# Minibinder substitutions against cytochrome oxidase complex assembly protein 1

The target is cytochrome oxidase complex assembly protein 1 from Rhabditida.

Target sequence: MGSLNRVRLSTLVQIAAGGFIAGSTALYLAQKSMQKKVRALPHYAESLKIIADHDKAREALGTPIELGTVDLADRHHNYVGKTNSMLMVPVNGSMAAGYMEVRAVRDTPEGVFSTATIKLHLDETVVTIYDTGAWREETSPKPTTTPASK

Starting binder: NNEKENEELSKMLKLAKLFILLDLVSLAFALKKATPEQQEKVQKFVKETFKALTGGDDEKYIEKAEEFLDFLEENSDDKEYIKEMREIVEKLKQ

This is the structural model for those sequences.
């Protein structure tokens, strides 16, 4: 008797609201899956070890130091290429927060990345805390305009 | 670097966001015939769920999505559709 509700949501509302929930959940899963892949990259984990062992960075950030979620929508600063990768990894300490600009290289697309460069961004300051020299900013292996005979 | 894999993932994410945008436009249009109370509640649930989606906290997202599903279930005749949507959210709990 009292269980009958005469003001129901229309079928169109139910379909669209369900669609929003299903779409949002699918998007959330995709984002979570991509983050899991990024966190599995060797240069992501290596960057934590390197910054945790860096005396001045540790003092500026405070301990413990934790890495944050990478913004994969920012393709210019977060990518995995055939032989190179760059990540802007959020970093949080007890006293400060910032970003690590992590650059890595590998010999082949199937190879394991090794960390080449880490630059720590704190407020307006950028400090190189790690550099093997393996990263070359001017490398453009694809352009036909690369001179062959200069 | 313009790796093909990154471009395809970016396109998939853009398409998913476009689907959600178009779906929300459809929802807003369909809500015009709902009661003012139902319109306000649905809009609130959408805002809270979307905020939790961008926040990246599993427990918060599941909480908000389940609150929205509870409201839909209480106000809908077709509970089977709502159960299917709830099963999708439940997969986040593993």

All structures and substitution effects described here are computed predictions, not measurements.

## The rim of the interface

The first design combines E7I and S76T. Binder E7 has no steady target contact, while S76 lies against target Q14. If you make both substitutions, predicted binding stays about the same, so the starting sequence remains the working design. I7 finds no partner and T76 still meets Q14, which may explain the small effect.

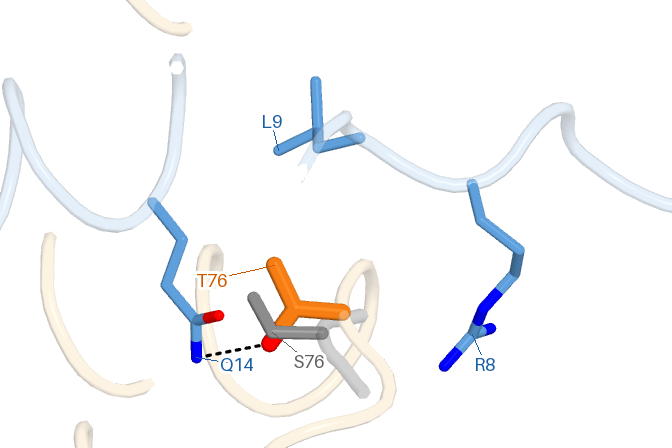
S76T near target R8, L9 and Q14, with the old side chain gray, the new one orange and target residues blue. Only one of the repeated predictions is pictured each time, with dashes for its possible hydrogen bonds; only those that persist from model to model count as bonds in the text.

E3L and N6W alter the binder's first helix, where E3 touches target K82 and N6 grazes target V80. If the binder takes on this pair, its predicted engagement is enhanced, and both substitutions enter the working design. L3 meets target G81, and W6 nestles among target M34, V38, L72, Y79 and V80. The large ring plausibly covers a hydrophobic patch that asparagine leaves open, although L3 may also contribute.

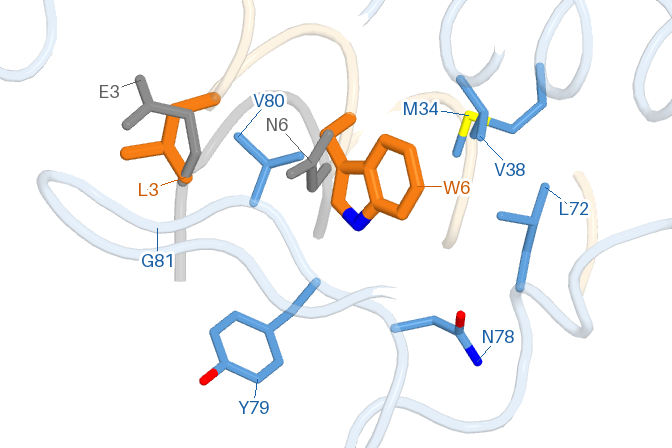
N6W and E3L near target M34, V38, Y79 and G81, with the old binder laid onto the new pose.

A30L changes a contact with target L12 and V13, and N75H one with target L9. The variant's predicted affinity is maintained, and neither substitution is kept. Both new residues retain those partners. The hydrogen bond to L9 joins two backbones, so it probably depends little on the side chain.

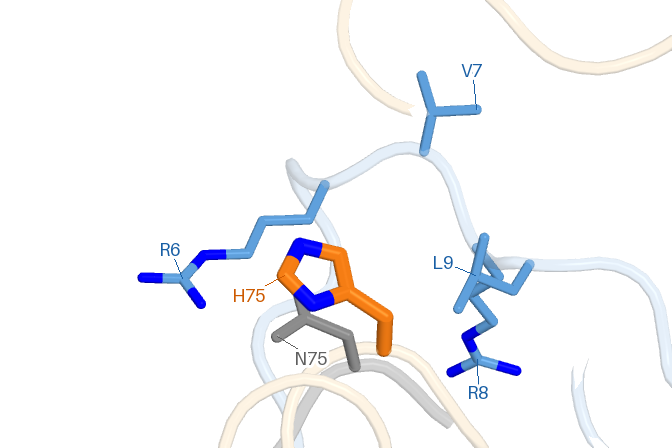
N75H beside target R6, V7, R8 and L9.

## Along the target helix

T54F replaces a residue with no steady contact. Y81L removes a ring that touches target Q14, I15 and G18 and hydrogen-bonds to the backbone of I15 and G19. If you make both, modelled binding holds roughly level, and the working design stands. F54 reaches target L27, while L81 keeps only its packing against I15. A gain may offset a loss, or neither may matter much.

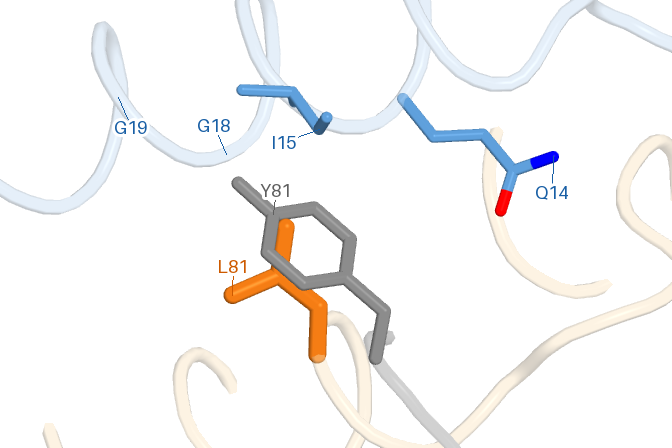
Y81L beside target Q14, I15, G18 and G19.

V46Y changes a contact with target F20. It comes with Y61T, at a tyrosine that lies across target S24, T25 and Y28 and hydrogen-bonds to T25. With this pair, engagement is expected to be severely impaired, and the design is dropped. No reliable bound structure emerges. Crowding at F20 and loss of the Y61 ring are both possible causes.

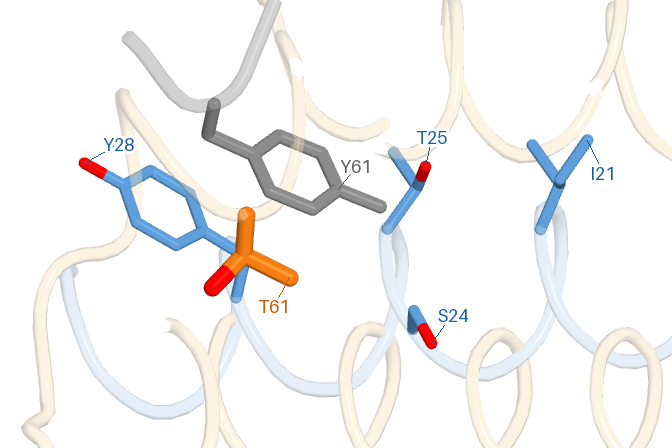
Y61T laid onto the earlier design's pose, near target S24, T25 and Y28.

D58W and S76W replace two polar residues. Binder D58 hydrogen-bonds to target Y28 and forms a salt bridge with target K32, while binder S76 hydrogen-bonds to target Q14. The variant's predicted affinity decreases sharply, and it is discarded. Its placement on the target is uncertain, but tryptophan cannot supply the salt bridge and may be too bulky at either site.

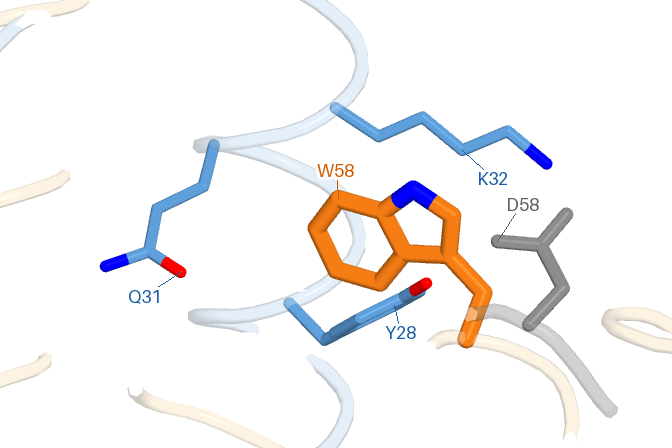
D58W laid onto the earlier design's pose, near target Y28, Q31 and K32.

Next come I20N and L72W. Binder I20 touches target F20, G23 and L27, and binder L72 rests on target A17. If you make these substitutions, predicted binding goes far down, so neither is kept. The complex cannot be modelled with confidence. Asparagine may bury an unpaired polar group, and tryptophan may overfill the space over A17.

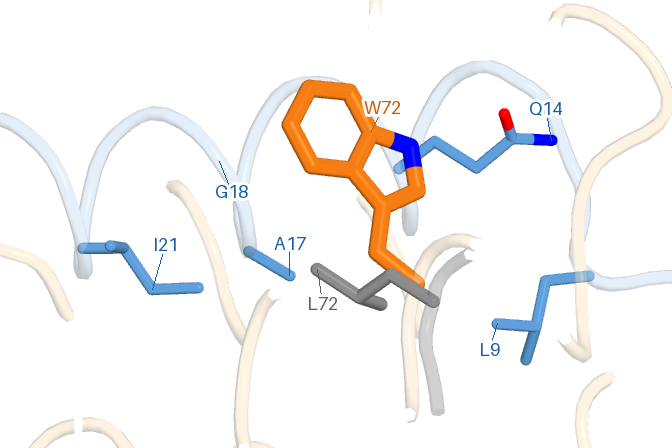
L72W laid onto the earlier design's pose, near target Q14, A17 and I21.

A16I enlarges a residue touching target L27, and F71G removes a ring touching target L9. If the binder takes on both, its modelled engagement is preserved, and the working design is unchanged. I16 adds target A26, while G71 has no steady contact. The ring appears dispensable, unless I16 compensates for it.

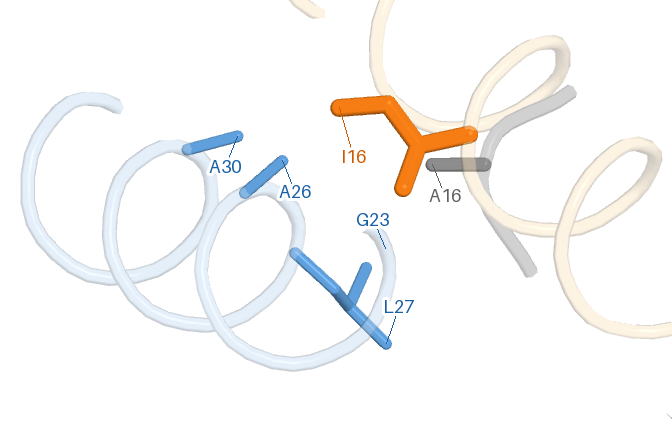
A16I beside target G23, A26, L27 and A30.

## The M34 patch and the helix faces

W6V shrinks the binder residue on the patch around target M34. Q38S shortens one that touches target L9 and hydrogen-bonds to the backbone of target V7. The variant's predicted affinity decreases, and it is set aside. V6 reaches only target M34 and K37, and S38 merely brushes target V7 and R8. Lost reach at either site could be responsible.

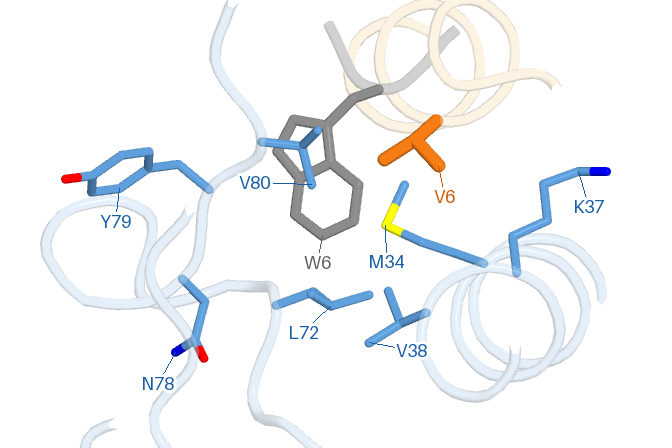
W6V among target M34, K37, V38, Y79 and V80.

F50L alters a contact with target F20, and Y61Q replaces the ring spanning target S24, T25 and Y28. If you make both, computed binding falls steeply, and the pair is not kept. There is no trustworthy structure to inspect, but removing two aromatic rings probably loosens the fit around the target helix.

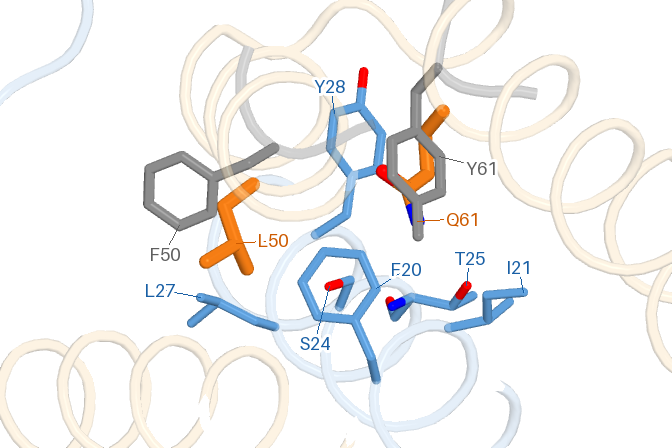
Y61Q and F50L laid onto the earlier design's pose, near target F20, S24, T25 and Y28.

F68N is paired with S76K. Binder F68 sits against target A17, F20 and I21, and binder S76 bonds to target Q14. With these substitutions, predicted engagement is greatly impaired, and the working design stays. N68 retains only I21, and K76 has no steady partner. A small amide likely covers this hydrophobic face poorly, though the lost Q14 bond may also count.

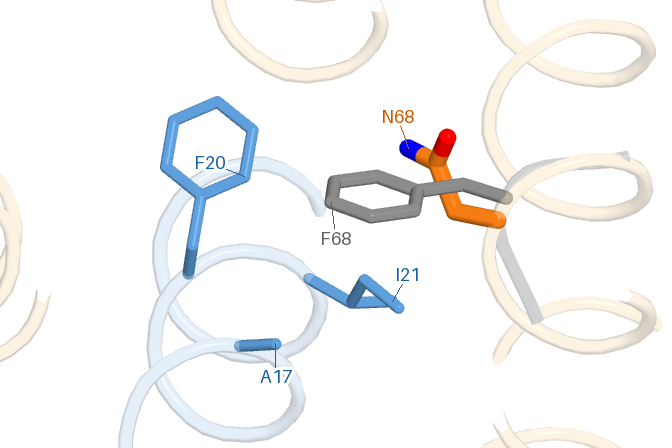
F68N beside target A17, F20 and I21.

W6V is tried again at the M34 patch, now with L92F, where the leucine touches target T25, Y28 and L29. This variant's modelled affinity decreases, and it is dropped. V6 hardly reaches M34, and F92 keeps Y28 and L29 but loses T25. Two declines with W6V suggest that valine is too small for the patch.

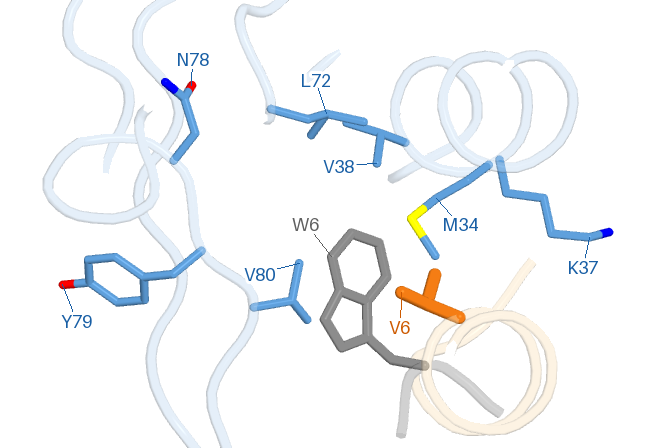
W6V near target M34, V38, L72 and Y79.

W6N restores the starting residue at that patch, while Y81K replaces the tyrosine on target Q14, I15 and G18. If you make both, predicted binding goes down, and neither is carried forward. N6 has no steady contact, and K81 only skims Q14. The result again points to the tryptophan, although lysine may carry its own cost.

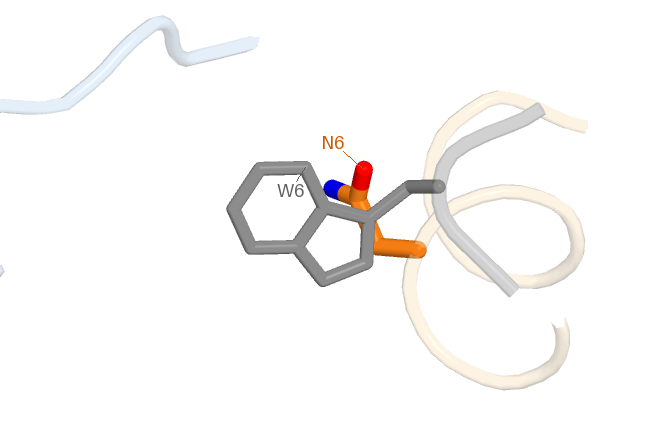
W6N, with the old binder laid onto the new pose.

## Around target I21 to Q31

L69E changes a contact with target I21, and I88L one with target A22 and T25. If the binder takes on these substitutions, engagement is expected to be preserved, and the working design is retained. E69 barely reaches I21, and L88 keeps only A22. This packing thins at little apparent cost, so it is probably secondary.

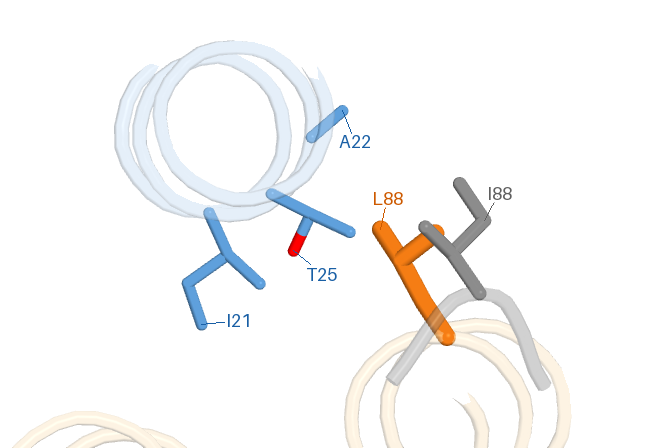
I88L beside target I21, A22 and T25.

Y61L replaces the tyrosine on target S24, T25 and Y28, and F71Y adds a hydroxyl to the ring on target L9. The variant's predicted affinity decreases greatly, and it is rejected. No dependable complex is obtained. Since binder position 71 tolerates glycine in an earlier design, Y61L is the likelier cause, suggesting that hydrophobicity alone is insufficient there.

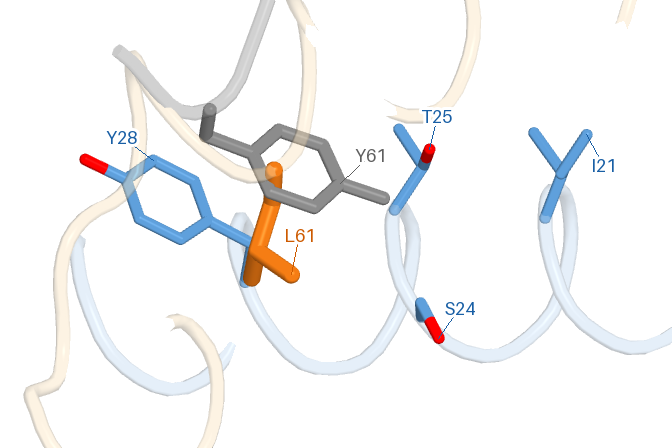
Y61L laid onto the earlier design's pose, near target I21, S24, T25 and Y28.

D57Y changes a loop residue whose backbone hydrogen-bonds to target Y28, and Y61S shortens the side chain bonded to target T25. If you make this pair, modelled binding drops sharply, and the working design stands. The bound arrangement is uncertain. Serine retains a hydroxyl but presumably lacks tyrosine's reach and packing surface.

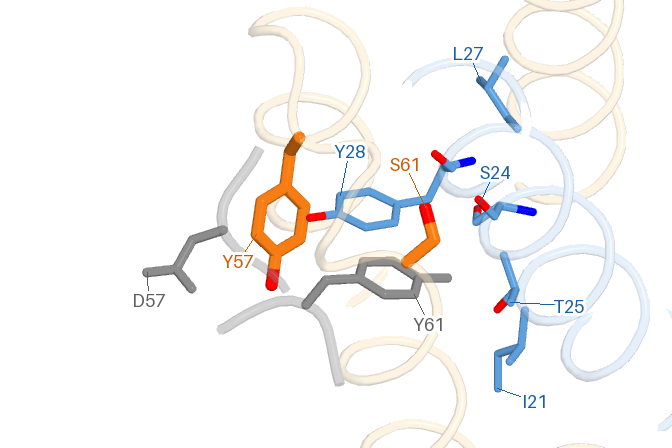
Y61S and D57Y laid onto the earlier design's pose, near target S24, T25, L27 and Y28.

S10V and L13E lie in the binder's first helix. S10 grazes target M34 and L72, while L13 touches target A30, Q31, M34 and L72. If the binder takes on both, its predicted engagement is enhanced, and this becomes the working design. V10 only brushes target M34 and R75. E13 lies against target L27, Q31 and M34, hydrogen-bonds to Q31 and forms a salt bridge with R75. These polar pairings, unavailable to leucine, plausibly explain the gain, but neither substitution is tested alone.

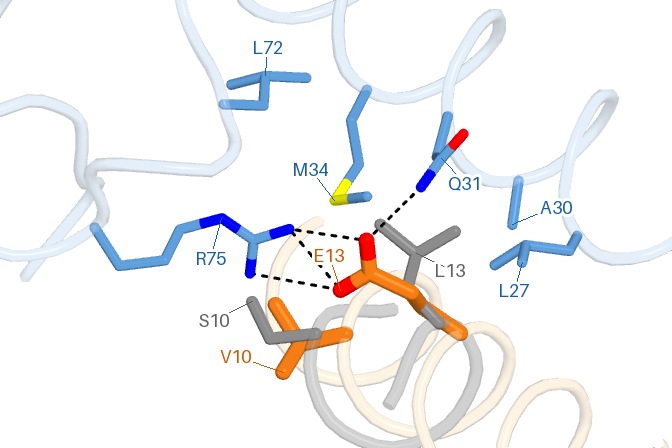
L13E and S10V near target L27, Q31, M34 and R75.

## The whole interface

The best design carries E3L, N6W, S10V and L13E. It is predicted to bind far better than the starting binder, and its interface is modelled with confidence.

Final binder: NNLKEWEELVKMEKLAKLFILLDLVSLAFALKKATPEQQEKVQKFVKETFKALTGGDDEKYIEKAEEFLDFLEENSDDKEYIKEMREIVEKLKQ

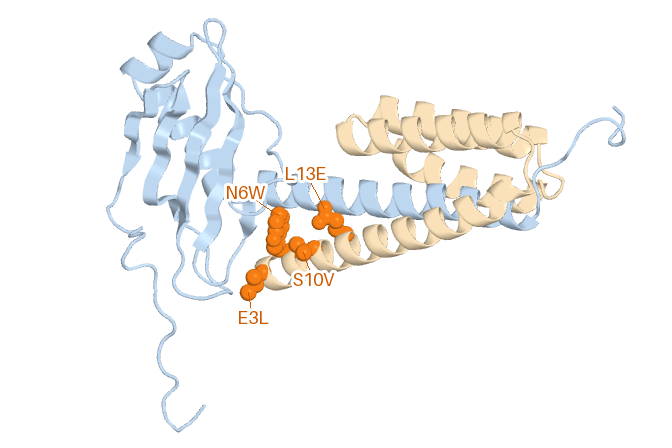
The final complex, with the target pale blue, the binder pale orange and side chains that differ from the start as orange spheres.

The predictions favor a binder that wraps the target helix in closely fitting hydrophobic side chains, though paired substitutions leave each position's role an inference. Binder I20, V46, F50 and F68 surround target F20, and binder L72 covers target A17. Tyrosine is favored at binder position 61, across target S24, T25 and Y28: every design with threonine, glutamine, leucine or serine there fares far worse.

Beyond this core, the predictions favor a large aromatic residue at binder position 6 for the patch of target M34, V38, Y79 and V80. They also favor acidic residues at binder positions 13 and 58, facing target R75 and K32 respectively.

Binder positions 7, 16, 30, 54, 69, 75 and 88 appear to tolerate the substitutions tried. The changes to avoid, on these predictions, are shrinking binder W6 or Y61, placing polar residues against target F20, and adding bulk at binder positions 46, 58 or 72.